The target is an archaeal peptidyl-tRNA hydrolase: MKQAIVVRKDLKMKCGKIAGQVAHASLISYREQVKKDNDKAWCWVFRNQPKIVLKVRSEEEIKSVESKCKKLGVNCALVHDAGKTQIEPNTLTAIGIGPDEDDIIDSIVEDLKLL

The starting antibody Fv, numbered sequentially along each chain: VH: QVQLPESGPRLVKPSETLSLTCSVSGESVSNRNFAWTWIRQHPGKGLEWIGNIIASGLTAYSPSLKTRLTISIDTSKNQFYLRLNSATAADTAVYYCARYAGSTDEDGPLDGDMSVWGQGTTVTVSS VL: DIVMTQSPLSLPVTPGEPASISCRSSQSLLYSNGNNFLDWYLQKPGQSPQLLIYLASNRASGVPDRFSGSGSGTYFTLKISRVEAEDVGVYYCMQNYHARFTFGQGTKVEIK

The predicted pose of the binder on its target:
């Protein structure tokens, strides 16, 4: 059981902003998974919430990841920045995936590079 | 020493709510290393898992009971609870609470999984 | 849900001899970190269940060395190297790979 978070590196966000977007993605993805499949969410929380963080270079790559999740029936949540610092309002910055089985998560993100 | 006595009515009428309390001593229900578990055993039958709860209130329920089942926790009283609505004779069982440990502690090896159980309480659902 | 199937369901034993109980799961219990999420419990007559083995092969605190667990994936075995009279009771395997724990049917161990 793990969660994957994919962030846009092309936005030139400083590491503090990236960390904030990762935190948002993790929380939103978890809250949605509690609604959709509480058993997966419960197991992930109890096993210390393992996460991986990966990077992409465009909004289109985030949308491609979302499409993979939808085709596989895997929970995911898009993150848009509120526009308070560094980038324009409502910018798509990240996607949170799962939490779900390790092999399913890996199949969605296997072509992506770690942050 | 950790103890988990179960308490509640021994007799419940059909259609009423079965309600039990597990009182935890020697350990805090707020401890993040543990989940708190209800298990039952019908007369002459095997063990059946009912559900788990952690201190945040996050629960996992048996699918066969989910529509009638509520598990809750009160960290100020150091207790967790079982409510099973619309009781039937099929709910007659011995009910156990247990502590579930899924991770290692910081001080080295501890008991694994469900190493601490209550003594069990018999609940009869009958007219 | 993950179905757990024990064999045998009844096991008459002679004290001093070995005993073996098997447990099969409907899907793999092997997690990505190499752990198998499979427990063994003993319920002695008139008592609450007690943990014997966790993560397929680890003895719980206070469990005698004559008890051992083995197996991986979908097939697991509990062995008692020399059965003693106090080992009678019902043995259960349980999976905790998913949040929804499931038990095997139980194996009743009794003296011949």
């Amino acid at each position: 059981m793990k969660q994957a978070i994919v962030v846009r590196k092309d936005l030139k966000m400083k590491c503090g902003k990236i960390a904030g977007q990762v935190a948002h993605a993790s929380l939103i993805s978890y809250r949605e998974q509690v609604k959709k499949d509480n058993d997966k969410a419960w197991c992930w929380v109890f096993r210390n919430q393992p996460k991986i963080v990966l990077k992409v270079r465009s909004e289109e790559e985030i949308k491609s990841v979302e499409s993979k999740c939808k085709k596989l029936g895997v929970n995911c949540a898009l993150v848009h920045d509120a526009g308070k610092t560094q980038i324009e309002p409502n910018t798509l910055t990240a996607i949170g995936i799962g939490p779900d089985e390790d092999d399913i998560i890996d199949s969605i993100v296997e072509d992506l590079k770690l942050l | 020493q950790v103890q988990l006595p179960e308490s509640g009515p021994r007799l419940v009428k059909p259609s009423e709510t079965l309600s039990l309390t597990c009182s935890v001593s020697g350990e805090s229900v707020s401890n993040r290393n543990f989940a708190w578990t209800w298990i039952r055993q019908h007369p002459g039958k095997g063990l059946e898992w009912i559900g788990n709860i952690i201190a945040s209130g996050l629960t996992a329920y048996s699918p066969s009971l989910k529509t009638r089942l509520t598990i809750s926790i009160d960290t100020s009283k150091n207790q967790f609870y079982l409510r099973l609505n619309s009781a039937t004779a099929a709910d007659t069982a011995v009910y156990y609470c247990a502590r579930y440990a899924g991770s290692t502690d910081e001080d080295g090896p501890l008991d694994g999984d469900m190493s601490v159980w209550g003594q069990g309480t018999t609940v009869t659902v009958s007219s | 849900d993950i179905v757990m199937t024990q064999s045998p369901l009844s096991l008459p034993v002679t004290p001093g001899e070995p005993a073996s109980i098997s447990c099969r799961s409907s899907q793999s219990l092997l997690y990505s970190n190499g752990n198998n999420f499979l427990d063994w419990y003993l319920q002695k007559p008139g008592q609450s269940p007690q943990l014997l083995i966790y993560l397929a092969s680890n003895r719980a605190s206070g469990v005698p060395d004559r008890f051992s667990g083995s197996g991986s994936g979908t097939y697991f075995t509990l062995k008692i190297s020399r059965v003693e009279a106090e080992d009678v009771g019902v043995y259960y395997c349980m999976q905790n790979y998913h949040a929804r724990f499931t038990f095997g049917q139980g194996t009743k161990v009794e003296i011949k």

All structures and binding outcomes here come from computation, not from experiment.

Problem: VH I54 (CDR-H2) rests on target W42, and VL S32 (CDR-L1) hydrogen-bonds to target D102. What follows from I to L at position 54 with S to N at position 32?

Solution: The variant is predicted to bind more weakly. It cannot be placed reliably on the target, so the cause is unclear. The starting design remains the incumbent, the best so far.

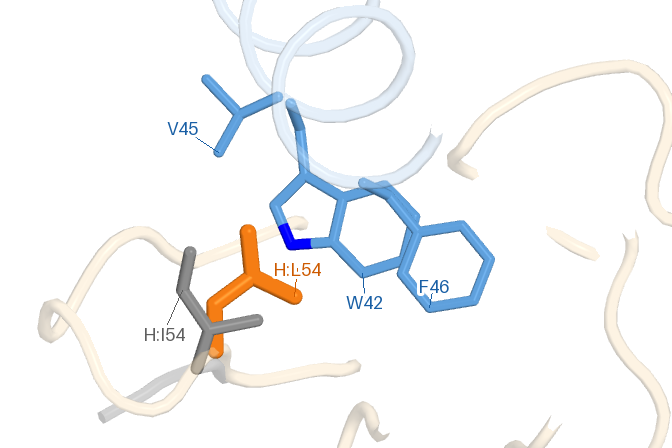
VH I to L at position 54 near target W42, V45 and F46, with the old side chain gray, the new orange and the target blue. Each close-up shows one of several predicted models, with close polar atoms joined by dashes; the text goes by what most predictions agree on, which may be fewer bonds.

Problem: VL N96 (CDR-L3) hydrogen-bonds through its backbone to target R47. How does N to H at position 96 fare?

Solution: The calculation favors it, and it becomes the incumbent. The backbone bond persists, while VH I54 gains target F46 and VH L58 gains a backbone hydrogen bond to target W42. The benefit may be indirect, through better seating of CDR-H2.

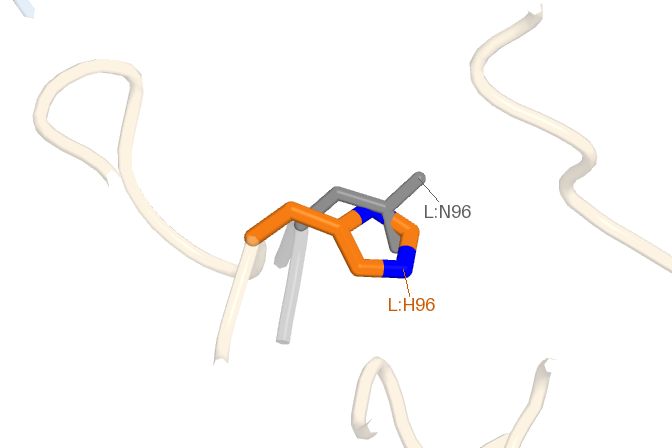
VL N to H at position 96, with no target residue near enough to draw.

Problem: VL Y97 (CDR-L3) now hydrogen-bonds to target E101, while VH D107 (CDR-H3) has no lasting contact. What about Y to R at position 97 with D to N at position 107?

Solution: This variant is predicted to bind more tightly, and both swaps carry forward. VL R97 forms a salt bridge with target E101 and a backbone hydrogen bond to target R47, while VH N107 stays uninvolved. The charge pairing plausibly outweighs repulsion between the arginines, though neither swap is tested alone.

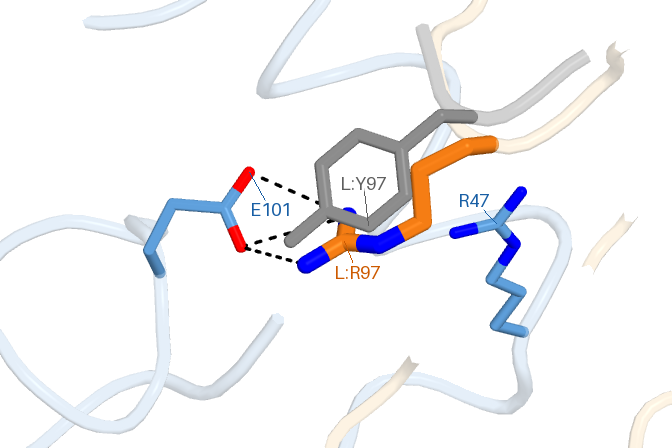
VL Y to R at position 97 beside target R47 and E101.

Problem: VH S103 (CDR-H3) makes no regular contact with the target. Does S to I at position 103 matter?

Solution: The swap is computed to be unfavorable and is dropped. Isoleucine finds no partner either, so the contacts offer no explanation.

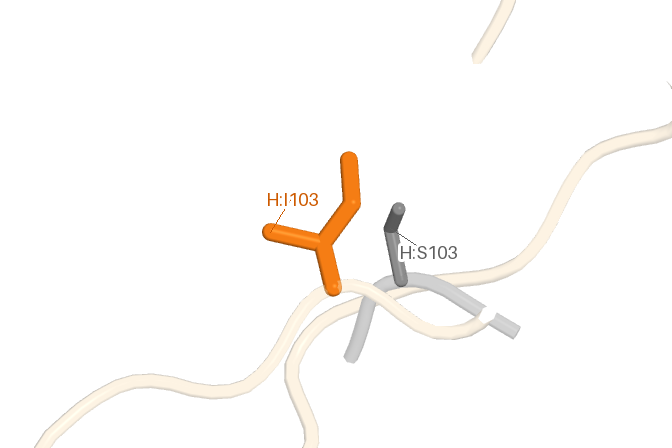
VH S to I at position 103, with no target residue in drawing range.

Problem: In CDR-H3, VH Y100 lies against target W42 and F46, and VH D113 has no lasting contact. What comes of Y to F at position 100 with D to G at position 113?

Solution: The pair is favored by the calculation and joins the incumbent. VH F100 keeps only target F46, and VH G113 stays clear, but VH I54 picks up target V45 and VH L58 packs against target V34. Shedding a hydroxyl may suit this nonpolar patch, although the glycine could also contribute.

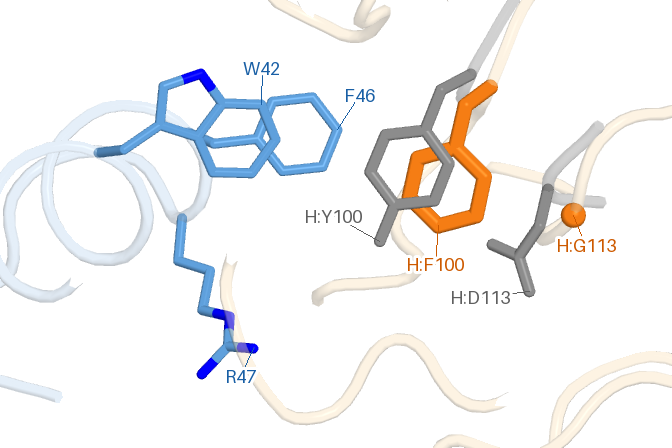
VH Y to F at position 100 and D to G at position 113, with target W42, F46 and R47.

Problem: VH F34 (CDR-H1) grazes target F46, and VL A99 (CDR-L3) sits against target D39 and W42. How do F to L at position 34 and A to N at position 99 fare?

Solution: Much weaker binding is predicted, so the incumbent stays. VL N99 adds a hydrogen bond to target D39, VH L34 loses touch, and CDR-H3 reaches target F46, R47 and N48. However, VH A35 and L58 lose interactions with target W42, as VH I54 does with target F46. The new contacts apparently cannot repay a disturbed aromatic patch.

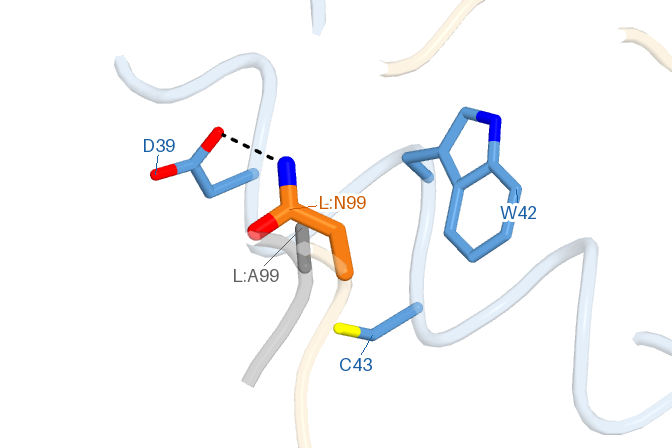
VL A to N at position 99 beside target D39, W42 and C43.

Problem: In CDR-L1, VL S32 hydrogen-bonds to target D102, and VL F37 leans on target R47. What do S to M at position 32 and F to I at position 37 do?

Solution: The calculation strongly disfavors them, and neither is kept. Methionine still touches target D102 but loses the hydrogen bond, and isoleucine hardly reaches target R47. Either loss could matter, and a new bond from VH T104 to the target R47 backbone seems insufficient compensation.

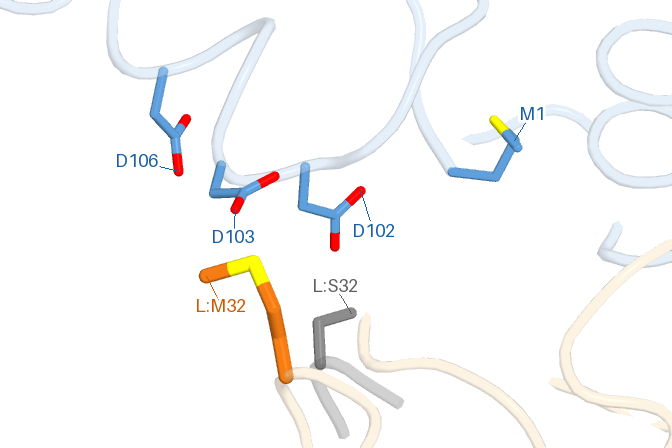
VL S to M at position 32 near target M1, D102, D103 and D106.

Problem: VL Y31 (CDR-L1) hydrogen-bonds to the backbone of target M1 and packs against target R47, while VH N107 (CDR-H3) has no stable partner. What about Y to F at position 31 with N to H at position 107?

Solution: The variant is predicted to bind more weakly and is set aside. VL F31 only brushes target M1, R47 and E101, and VH H107 remains unengaged. VL H96 also loses its bond to target R47, and VH L58 leaves target V34. The missing hydroxyl, a possible anchor, is the likelier cause.

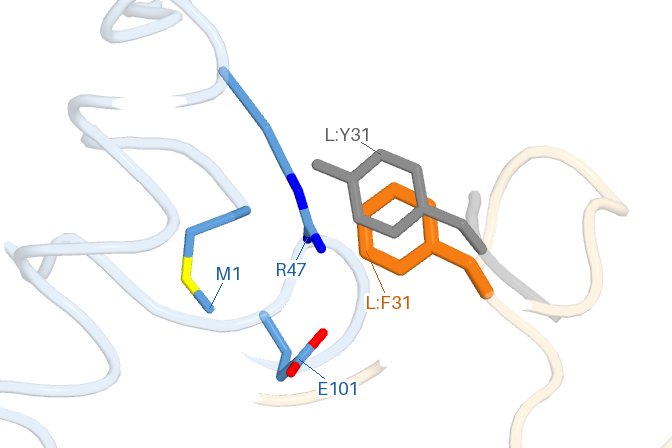
VL Y to F at position 31 near target M1, R47 and E101.

Problem: VH L58 (CDR-H2) nestles against target V34, W42 and V45, and VL A99 against target D39 and W42. What follows from L to I at position 58 with A to V at position 99?

Solution: The pair is computed to be highly unfavorable and is discarded. No dependable binding geometry emerges. Both new side chains branch near the backbone and might crowd target W42, but that is conjecture.

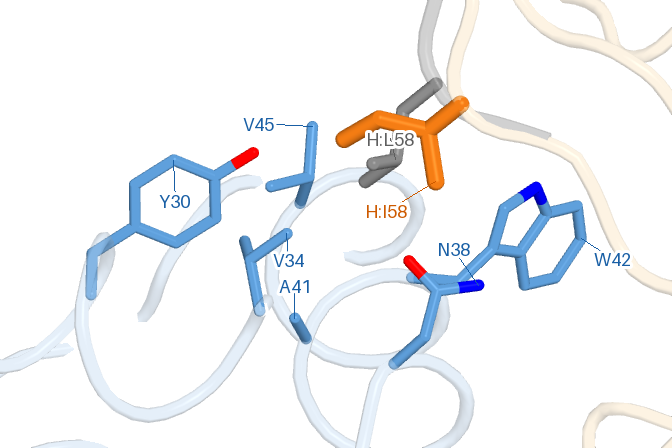
VH L to I at position 58 among target Y30, V34, N38, A41, W42 and V45.

Problem: VH A35 (CDR-H1) touches target W42 and F46, and VL R97 pairs with target E101. How do A to G at position 35 and R to K at position 97 compare with the incumbent?

Solution: They are predicted to bind far more weakly and are not retained. Glycine merely skims target F46, lysine makes only faint contacts with no salt bridge, and VL Y31 slips off target R47. Both the alanine methyl and the arginine's reach may matter.

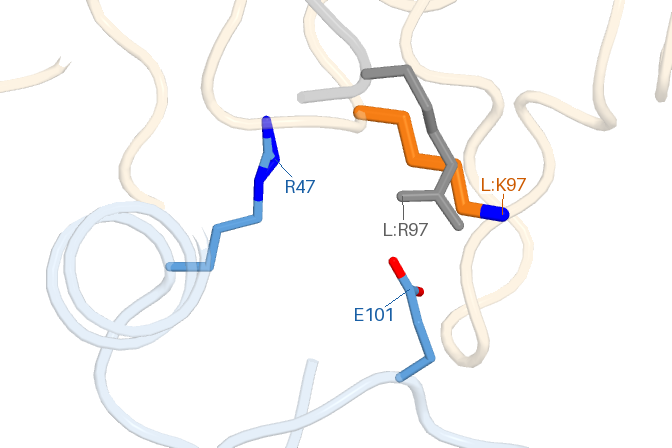
VL R to K at position 97 beside target R47 and E101.

Problem: What if R to K at position 97 of VL, the partner of target E101, accompanies L to F at position 58 of VH, which touches target V34, W42 and V45?

Solution: The calculation disfavors this variant, leaving the incumbent unchanged. VH F58 spreads across target Y30, N38, A41, W42 and V45, and VL H98 hydrogen-bonds to target E101. Yet the salt bridge again disappears, VL Y31 leaves target R47, and VH I54 leaves target V45. Lysine seems a poor substitute, while phenylalanine's own effect remains unresolved.

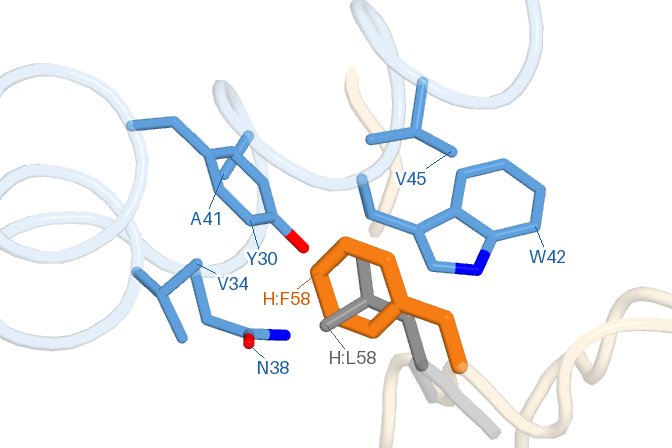
VH L to F at position 58 among target Y30, V34, N38, A41, W42 and V45.

Problem: At those same sites, facing target W42 and E101, what about VH L to W at position 58 with VL R to Q at position 97?

Solution: Binding is predicted to be much weaker, and the incumbent holds. The modelled complex is too uncertain for reading contacts. Tryptophan may be too bulky, and neutral glutamine cannot form a salt bridge.

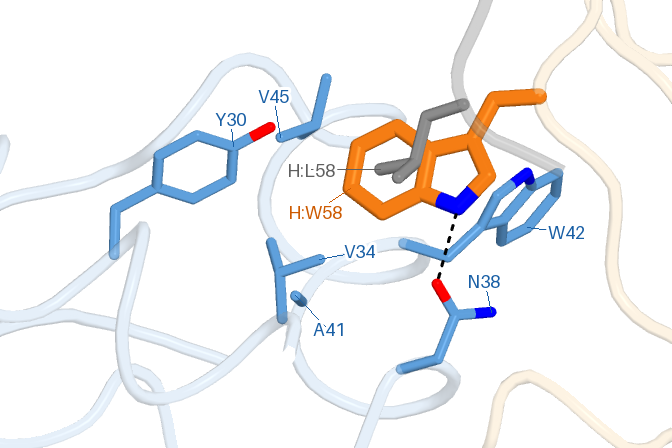
VH L to W at position 58 among target Y30, V34, N38, A41, W42 and V45.

Problem: VH I54 now covers target W42, V45 and F46, and VL A99 adjoins target D39 and W42. What comes of I to E at position 54 with A to M at position 99?

Solution: These swaps are heavily disfavored by the calculation and are dropped. Glutamate retains only target W42. Methionine reaches target W42, C43 and F46 and makes a backbone bond to target D39, but VL R100 loses its salt bridge to that aspartate. Charge on a nonpolar patch and bulk in a snug site are both plausible costs.

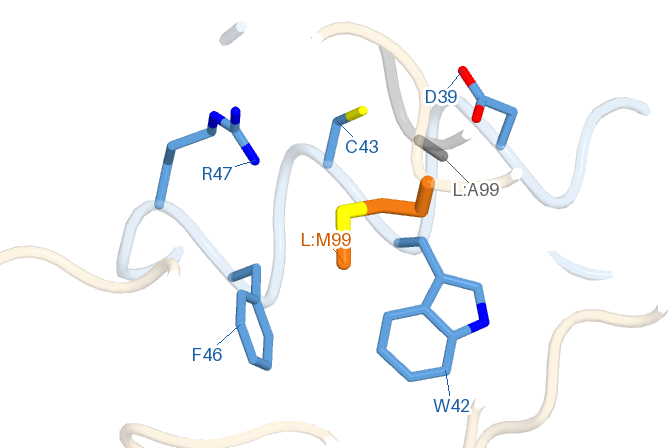
VL A to M at position 99 near target D39, W42, C43, F46 and R47.

Problem: VH A60 (CDR-H2) touches target W42, and VH G112 (CDR-H3) has no persistent contact. What about A to S at position 60 with G to P at position 112?

Solution: Predicted binding is essentially unchanged, so the incumbent stays. Serine still touches target W42 and proline stays clear, suggesting both are tolerated.

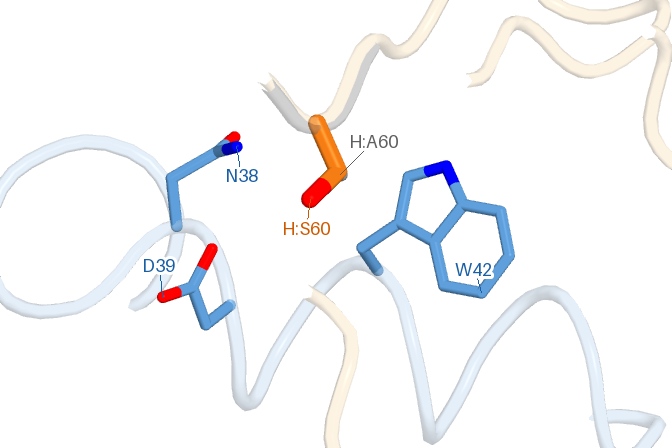
VH A to S at position 60 near target N38, D39 and W42.

Problem: VH S56 (CDR-H2) lacks a regular partner, and VL H98 (CDR-L3) brushes target C43 and R47. How do S to N at position 56 and H to T at position 98 fare?

Solution: The variant is computed to be favorable and becomes the incumbent. Asparagine grazes target Y30 and V45, threonine keeps histidine's light contacts, and VH L58 loses target V45. These small shifts do not explain the gain.

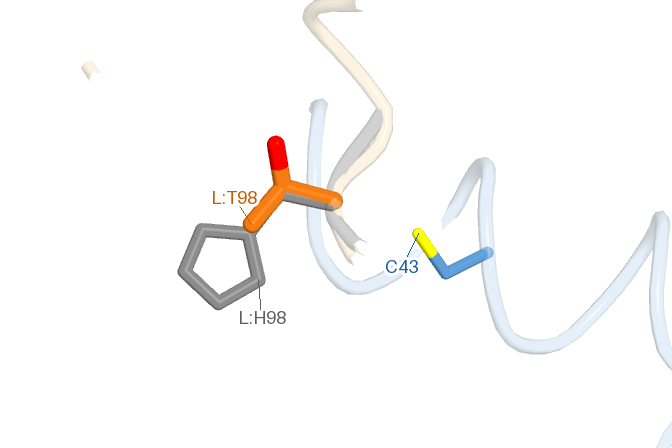
VL H to T at position 98 beside target C43.

This last incumbent is the overall best, predicted to bind far more tightly than the start, with a confidently modelled interface. It carries VH N56, F100, N107 and G113, and VL H96, R97 and T98: VH: QVQLPESGPRLVKPSETLSLTCSVSGESVSNRNFAWTWIRQHPGKGLEWIGNIIANGLTAYSPSLKTRLTISIDTSKNQFYLRLNSATAADTAVYYCARFAGSTDENGPLDGGMSVWGQGTTVTVSS VL: DIVMTQSPLSLPVTPGEPASISCRSSQSLLYSNGNNFLDWYLQKPGQSPQLLIYLASNRASGVPDRFSGSGSGTYFTLKISRVEAEDVGVYYCMQHRTARFTFGQGTKVEIK

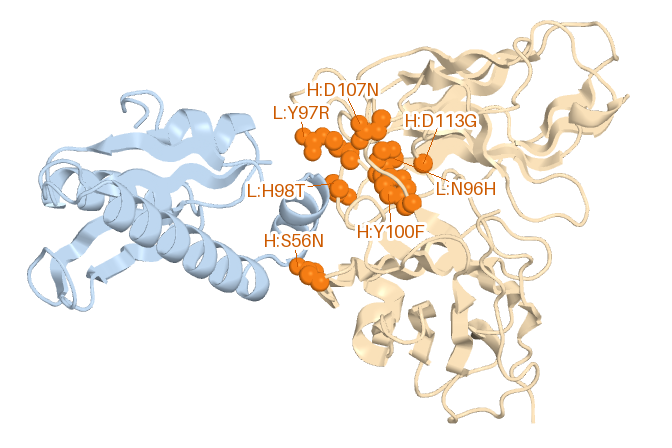
The final complex, with the target pale blue, the binder pale orange and the changed side chains as orange spheres.

The predictions favor nonpolar cover for the target's helical patch around W42, V45 and F46, supplied by VH I54, L58 and F100, with small residues at VH 35, VH 60 and VL 99. Around it, they favor arginines at VL 97 and 100 opposite target E101 and D39, and hydroxyls at VL Y31 and S32 for target M1 and D102. Target R47 is held by the rings of VL Y31 and F37 and the backbone of VL H96 and R97.

Variants that enlarge VL 99, replace VL R97, remove those hydroxyls or put charge at VH 54 are all disfavored, although each includes a second swap. Extra contacts tend not to help in these predictions when they come at the cost of the aromatic packing or a salt bridge.